Student: What surface of the target does this binder cover?

Tutor: It covers a largely nonpolar patch on aminoalkylphosphonate N-acetyltransferase from Bacillota, where a helix and the loop after it lie beside strands with a more polar edge. The structures and binding changes here are all computed, not measured.

Student: The target sequence is: MLRSLTLADMSAIRHINDVSLGYPVTLETTEKQFQKIAQNPKHMLRGFEDHSSQQIIGYVHAEVYESLYSEAGLNVLALAVLPNFQGLGIGKALMQGLEEQAKVAGFAFIRLNSGSHRKEAHAFYQQLGYKGDKTQLRFIKEL

The starting 65-residue minibinder is: SVLDELYALYEEKSGEDSNMPVVFWYLLQFAQDKHNAGELTEEEYQDMIEVVRQLRAEYEAKAAQ

Predicted complex (target, then binder):
């Protein structure tokens, strides 16, 4: 079931980030970042709760995407589901829940990047109606 | 009531030239949180979603004038 996240959910989120995304950070780091993000109205977080355990088993994280040349949209920063719960339509439910609320709110689009090697993820987004029509390089510099 | 809180939240968040989809998103999240906390029935929750739709429609109609 889709719901908002609270600080109590961060143990589950930390675990998902570790095992599903490969980001093994401490619970303290996850909680600190959540406290900042939860207070920022330009960040959107939704969790998927497993009804039997009442634990978060997947989540989606988006941010408001603004430019000088378009209406506001959303950029998806993360979509993750615990490995044991993959293939059950949970990722679809998270994305469609985000899309439904974004449409009601009046966001003009949802966009995301997906690594060029992630062919299963590409097929997933295409089945949801996303157009994978651009290729980009990511440039990063540590400061 | 939860509905009165929604309208108060709307007035608070919309009091300046802001990104209005962000305001409407915030109202939707408030309604979902109240529903998950057991403070709304399913029917009341859906009614709140419709209130947000109406607030947006009214805003967009005013902005088009």
């Amino acid at each position: 079931m889709l719901r908002s996240l609270t600080l109590a959910d961060m143990s589950a989120i930390r675990h998902i980030n570790d095992v599903s995304l490969g980001y093994p950070v401490t619970l303290e780091t996850t909680e600190k970042q959540f406290q900042k993000i939860a207070q920022n109205p330009k960040h959107m977080l939704r969790g998927f709760e497993d009804h039997s355990s009442q634990q978060i088993i997947g989540y989606v994280h988006a941010e408001v995407y603004e430019s000088l040349y378009s209406e506001a949209g959303l950029n998806v920063l993360a979509l993750a589901v615990l490995p044991n719960f993959q293939g059950l339509g949970i990722g679809k439910a998270l994305m469609q829940g985000l899309e439904e609320q974004a449409k009601v709110a009046g966001f003009a689009f949802i966009r995301l990047n997906s690594g060029s090697h992630r062919k299963e993820a590409h097929a997933f987004y295409q089945q949801l109606g996303y157009k994978g029509d651009k290729t980009q390089l990511r440039f990063i510099k540590e400061l | 009531s939860v509905l009165d809180e929604l309208y108060a939240l709307y007035e608070e968040k919309s009091g300046e030239d802001s990104n209005m989809p962000v305001v409407f998103w915030y109202l939707l999240q408030f309604a979902q949180d109240k529903h998950n906390a057991g403070e709304l029935t399913e029917e009341e929750y859906q009614d709140m979603i419709e209130v947000v739709r109406q607030l947006r429609a009214e805003y967009e109609a005013k902005a088009a004038q």

The first mutant combines Y26I and Q29E in the binder's second helix. Tyr26 has no steady target contact, and Gln29 grazes the target's Ser4 and Arg46. True or false: the pair boosts affinity.

Tutor: True, predicted affinity goes up, so this becomes the parent, the design that further swaps build on. Glu29 forms a salt bridge with target Arg46 and a hydrogen bond to Gln101, while Ile26 brushes Pro41. Either swap could be responsible.

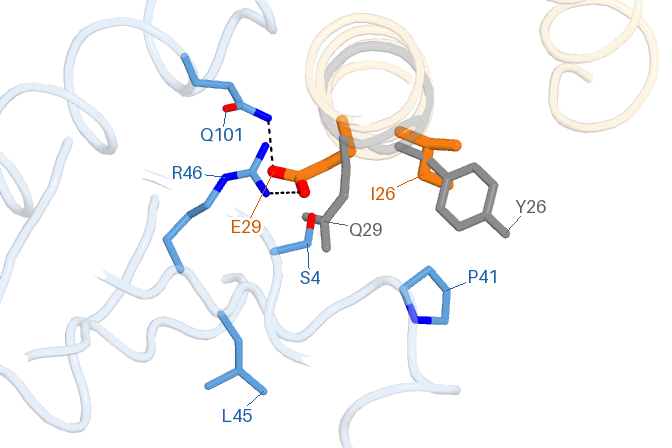
Y26I and Q29E, with old side chains gray, new ones orange, and target residues including Pro41, Arg46 and Gln101 blue. Only one of the repeated predictions is pictured each time, with dashes for its possible hydrogen bonds; some don't hold up in repeat predictions, and the text doesn't count them.

Student: In the same helix, Trp25 rests against the target's Met44, Leu74, Leu98, Gln101, Ala102, Ala105 and Phe107. Does W25F improve complementarity?

Tutor: Yes, modelled binding improves, and the swap is kept. Phe25 retains all those partners except Leu74, and binder Gln32 takes over from Glu29 in hydrogen bonding to Gln101. The smaller ring probably sits more comfortably in this nonpolar pocket.

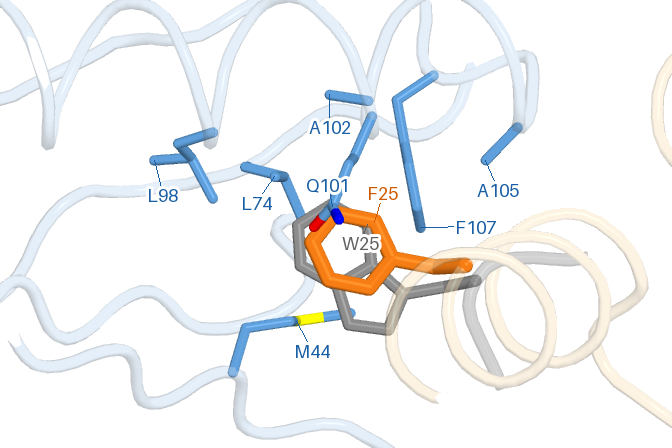
W25F among target Met44, Leu98, Ala102 and Phe107.

Student: Farther along, Asp33 hydrogen bonds to target Ser4 and forms a salt bridge with Arg46. Would D33L help or hurt?

Tutor: Hurt, and badly, by prediction. Leu33 only skims Ser4, and binder Phe25 loses touch with Leu98 and Ala102. A hydrocarbon side chain likely cannot satisfy this polar edge. The parent stays.

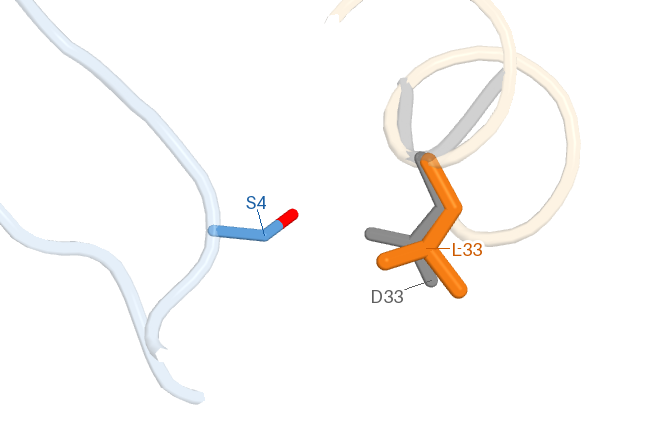
D33L beside target Ser4, with the old binder laid onto the new pose.

Student: Asn36, also in the second helix, touches target Met1 and hydrogen bonds to the Leu2 backbone. True or false: N36D raises affinity.

Tutor: False; computed affinity goes down. Asp36 instead meets target Arg3 and hydrogen bonds to Ser4, while binder Asp33 loses its salt bridge. A second negative charge so near Asp33 may disturb the local arrangement.

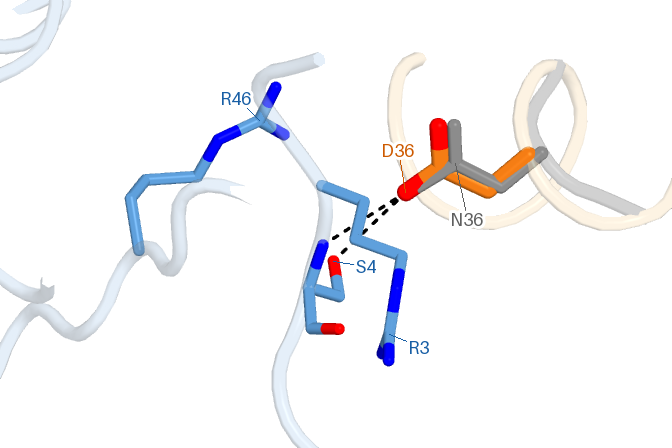
N36D near target Arg3, Ser4 and Arg46, with the old binder laid onto the new pose.

Student: Binder Phe25 fills the pocket between target Met44, Phe107 and the helix. Does F25Q improve the fit?

Tutor: No, predicted binding is far worse. Gln25 keeps Met44 and Phe107 but loses Leu98, Gln101, Ala102 and Ala105. A flexible polar amide is probably a poor substitute for a ring in these greasy surroundings.

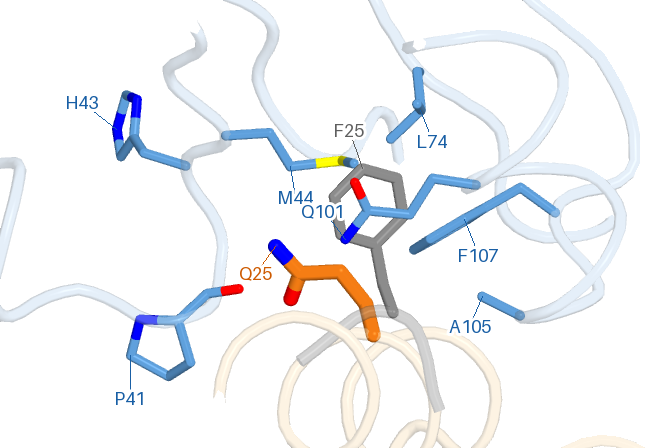
F25Q with target Met44, Gln101, Ala105 and Phe107.

Student: Asp17, in a binder loop, makes no lasting contact with the target. Would D17I help or hurt?

Tutor: Help, according to the model, and this mutant becomes the parent. Ile17 lies against target Pro41, plausibly extending the nonpolar interface to a spot that aspartate leaves unused.

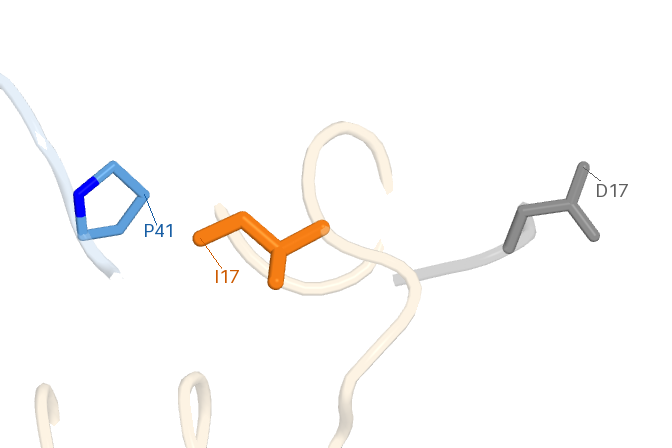
D17I beside target Pro41, with the old binder laid onto the new pose.

Student: In this parent, Asp33 hydrogen bonds to both the side chain and backbone of target Ser4 and pairs with Arg46. True or false: D33L boosts affinity here.

Tutor: False; predicted affinity falls. Leu33 has no steady target contact. Losses in two backgrounds support the idea that this position needs a polar group.

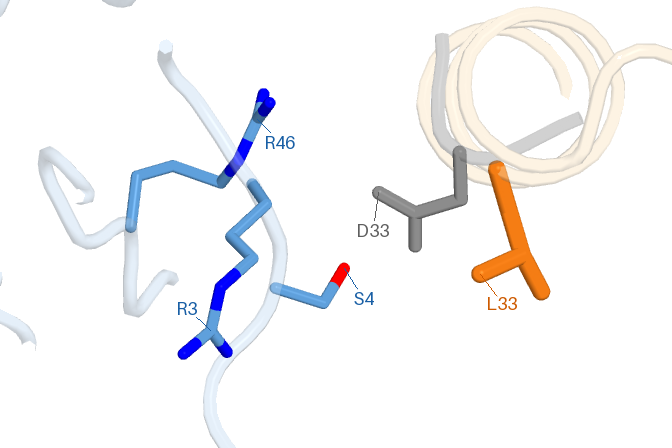
D33L near target Arg3, Ser4 and Arg46.

Student: In the second helix, Ile26 brushes target Pro41, and Gln32 hydrogen bonds to Arg46 and Gln101. Do I26V and Q32I together improve complementarity?

Tutor: No, modelled binding worsens. Val26 still brushes Pro41. Ile32 touches Gln101 but cannot make either hydrogen bond, and binder Glu29 loses its salt bridge. The missing polar links are a likely cause, though neither swap is tested alone.

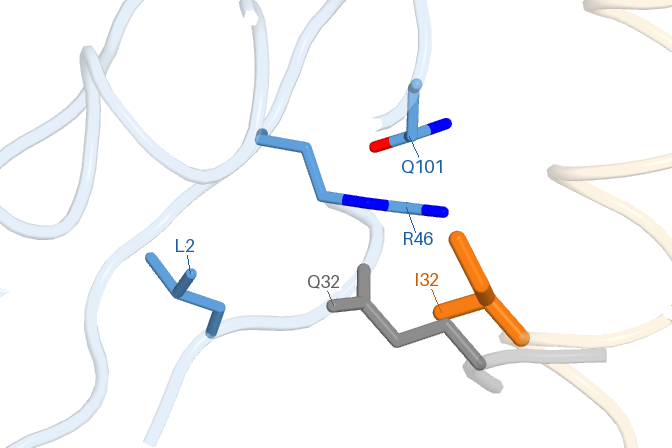
Q32I with target Leu2, Arg46 and Gln101.

Student: Binder Glu29 lies against target Arg46 in a salt bridge. Would E29Q help or hurt?

Tutor: Neither, really: predicted binding is about the same, and the parent keeps Glu29. Gln29 still leans on Arg46, so the charge seems dispensable. That hints that Y26I matters in the first mutant, although the background differs.

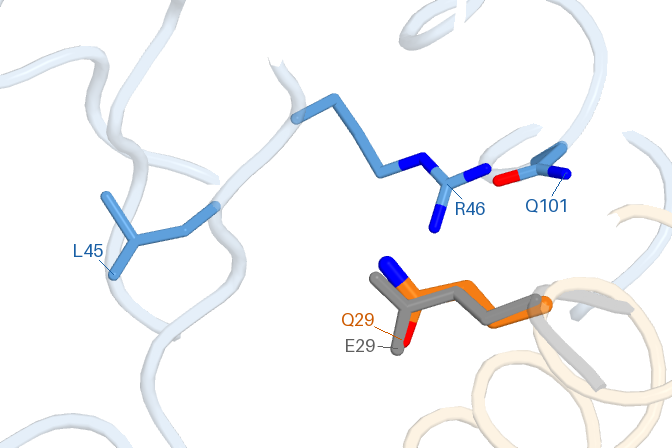
E29Q beside target Leu45, Arg46 and Gln101.

Student: Its neighbour Leu28 presses against Gln101, Val104 and Ala105 on the target helix. True or false: L28A increases affinity.

Tutor: False; affinity is expected to drop. Ala28 reaches Gln101 and Val104 but not Ala105. The short side chain probably leaves a gap, which a new contact between binder Val52 and Val104 does not make up for.

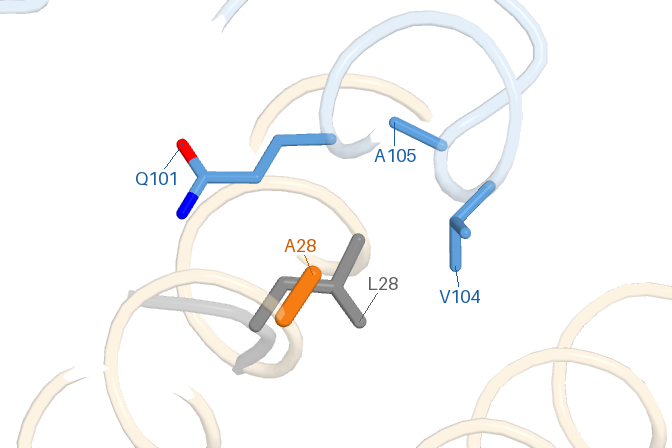
L28A facing target Gln101, Val104 and Ala105.

Student: Back at Glu29, the partner of target Arg46, does E29K improve complementarity?

Tutor: No, computed binding is essentially unchanged, so the parent stands. Lys29 rests on Arg46 despite their like charges. Binder Asp33 also loses its salt bridge and its bond to the Ser4 backbone, keeping the one to the side chain. Neither salt bridge to Arg46 appears essential.

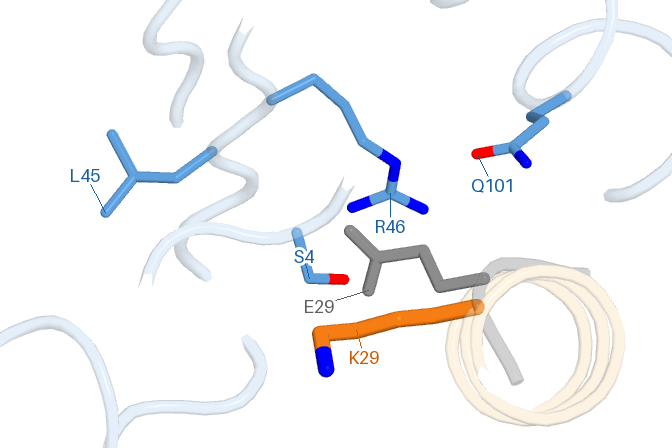
E29K near target Ser4, Arg46 and Gln101.

Student: Pro21, early in the second helix, touches target Gly106 and Phe107, while Glu29 pairs with Arg46. Would P21L with E29W help or hurt?

Tutor: Hurt, with a large predicted loss. Leu21 keeps the same partners, and Trp29 spreads over target Met44, Leu45, Arg46 and Gln101. However, hydrogen bonds from binder Asn19 to Glu66 and from binder Gln32 to Gln101 disappear. Proline may shape the start of the helix, or tryptophan may crowd its neighbours; this mutant cannot separate the two.

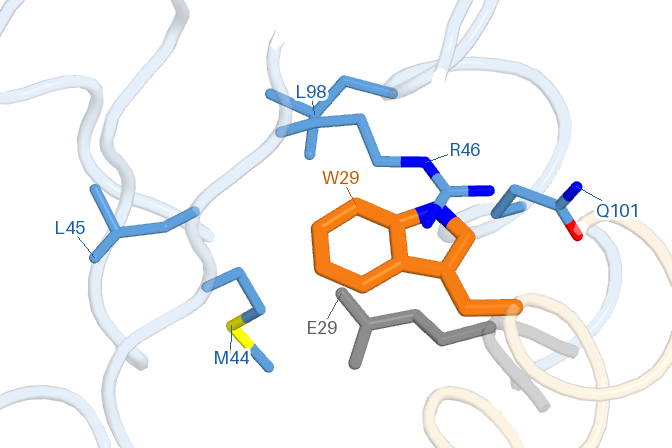
E29W against target Met44, Leu45, Arg46 and Gln101.

Student: Binder Asp33 engages Ser4 and Arg46. Arg56, in the binder's third helix, hydrogen bonds to the backbone of target Lys103 and Val104 and touches Ala105 and Gly106. True or false: D33E with R56Q boosts affinity.

Tutor: False; modelled affinity goes down. Glu33 keeps the Ser4 bonds but not the salt bridge, and Gln56 makes only glancing contacts. Arginine's reach and charge probably suit the exposed carbonyls at the end of the target helix, but either swap could contribute to the loss.

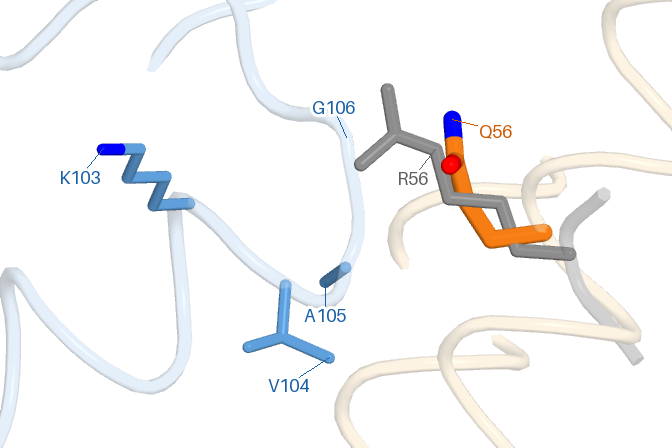
R56Q near target Lys103, Val104, Ala105 and Gly106.

Student: Gly15, in the binder's first helix, has no steady target contact. Does G15A improve the interface?

Tutor: No, predicted binding stays about level, and the swap is not kept. Ala15 also sits clear of the target, which likely explains it.

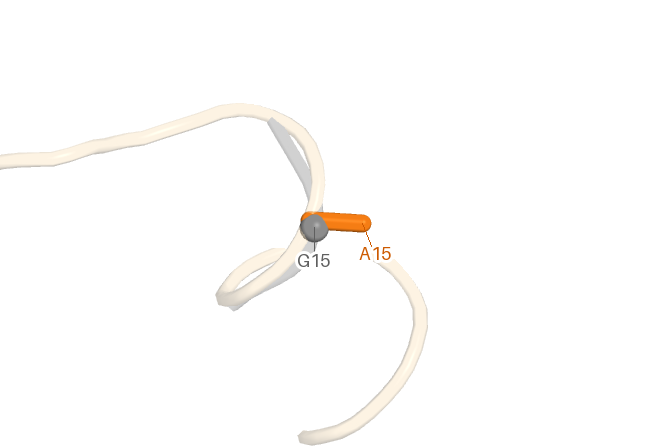
G15A, with no target residue close enough to be drawn.

Student: Val22, in the second helix, rests on target Pro41. Would V22M help or hurt?

Tutor: Hurt, the model predicts. Met22 adds contacts with target Met44 and Phe107, yet binder Asn19 loses its hydrogen bond to Glu66. The longer side chain may nudge the adjoining binder loop out of place.

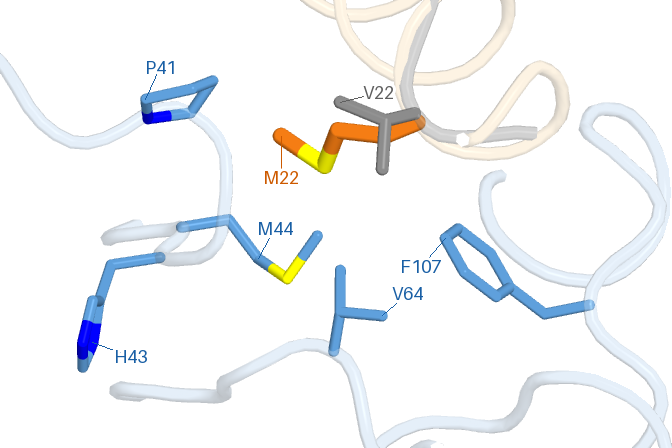
V22M among target Pro41, Met44 and Phe107.

Student: Binder Pro21 touches Gly106 and Phe107, and Phe24, a turn along, touches target Ala105. True or false: P21L with F24I raises affinity.

Tutor: False; predicted affinity falls sharply. Both new residues keep those partners, so their own contacts don't explain it. Elsewhere, binder Asn19 loses Glu66 and Arg56 loses Gly106. Both mutants containing P21L fare very poorly, which casts suspicion on that swap without isolating it.

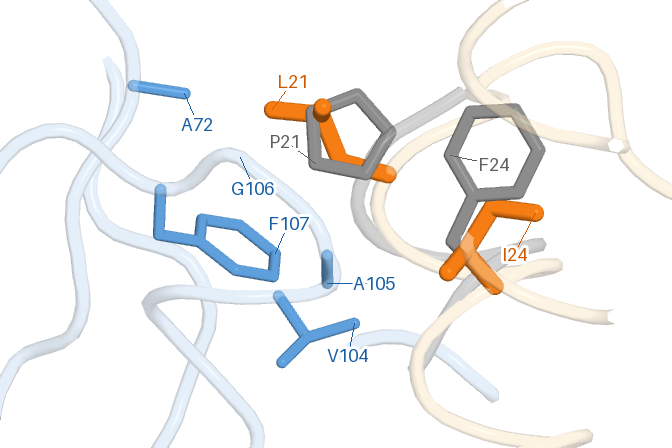
P21L and F24I near target Ala105, Gly106 and Phe107.

Student: Which design comes out best overall?

Tutor: The one carrying D17I, W25F, Y26I and Q29E. It is predicted to bind far better than the start, with a confidently modelled interface.

Its sequence is: SVLDELYALYEEKSGEISNMPVVFFILLEFAQDKHNAGELTEEEYQDMIEVVRQLRAEYEAKAAQ

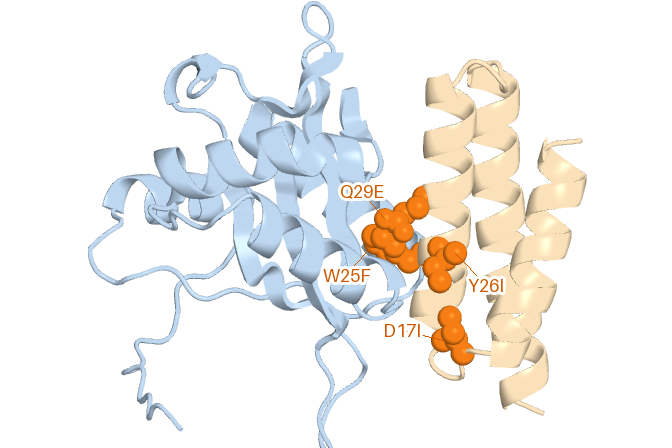
The whole final complex, with the target pale blue, the binder pale orange, and side chains that differ from the start as orange spheres.

Student: So what does this target want from a binder?

Tutor: The predictions favor a helix with a well-fitted nonpolar centre: Phe25 in the pocket by target Met44 and Phe107, Leu28 against the target helix, and a compact Val22 joined by the loop's Ile17 on target Pro41. At the edges they favor polar side chains, with Asp33 at target Ser4 and a neutral Asn36 by Met1 and Leu2. Paired swaps suggest, less firmly, keeping binder Pro21, Gln32 and Arg56. Position 29 accepts glutamate, glutamine or lysine about equally.

They argue against glutamine or the bulkier tryptophan at 25, leucine at 33, an acid at 36, trimming 28 to alanine, and lengthening 22 to methionine, even though that adds contacts.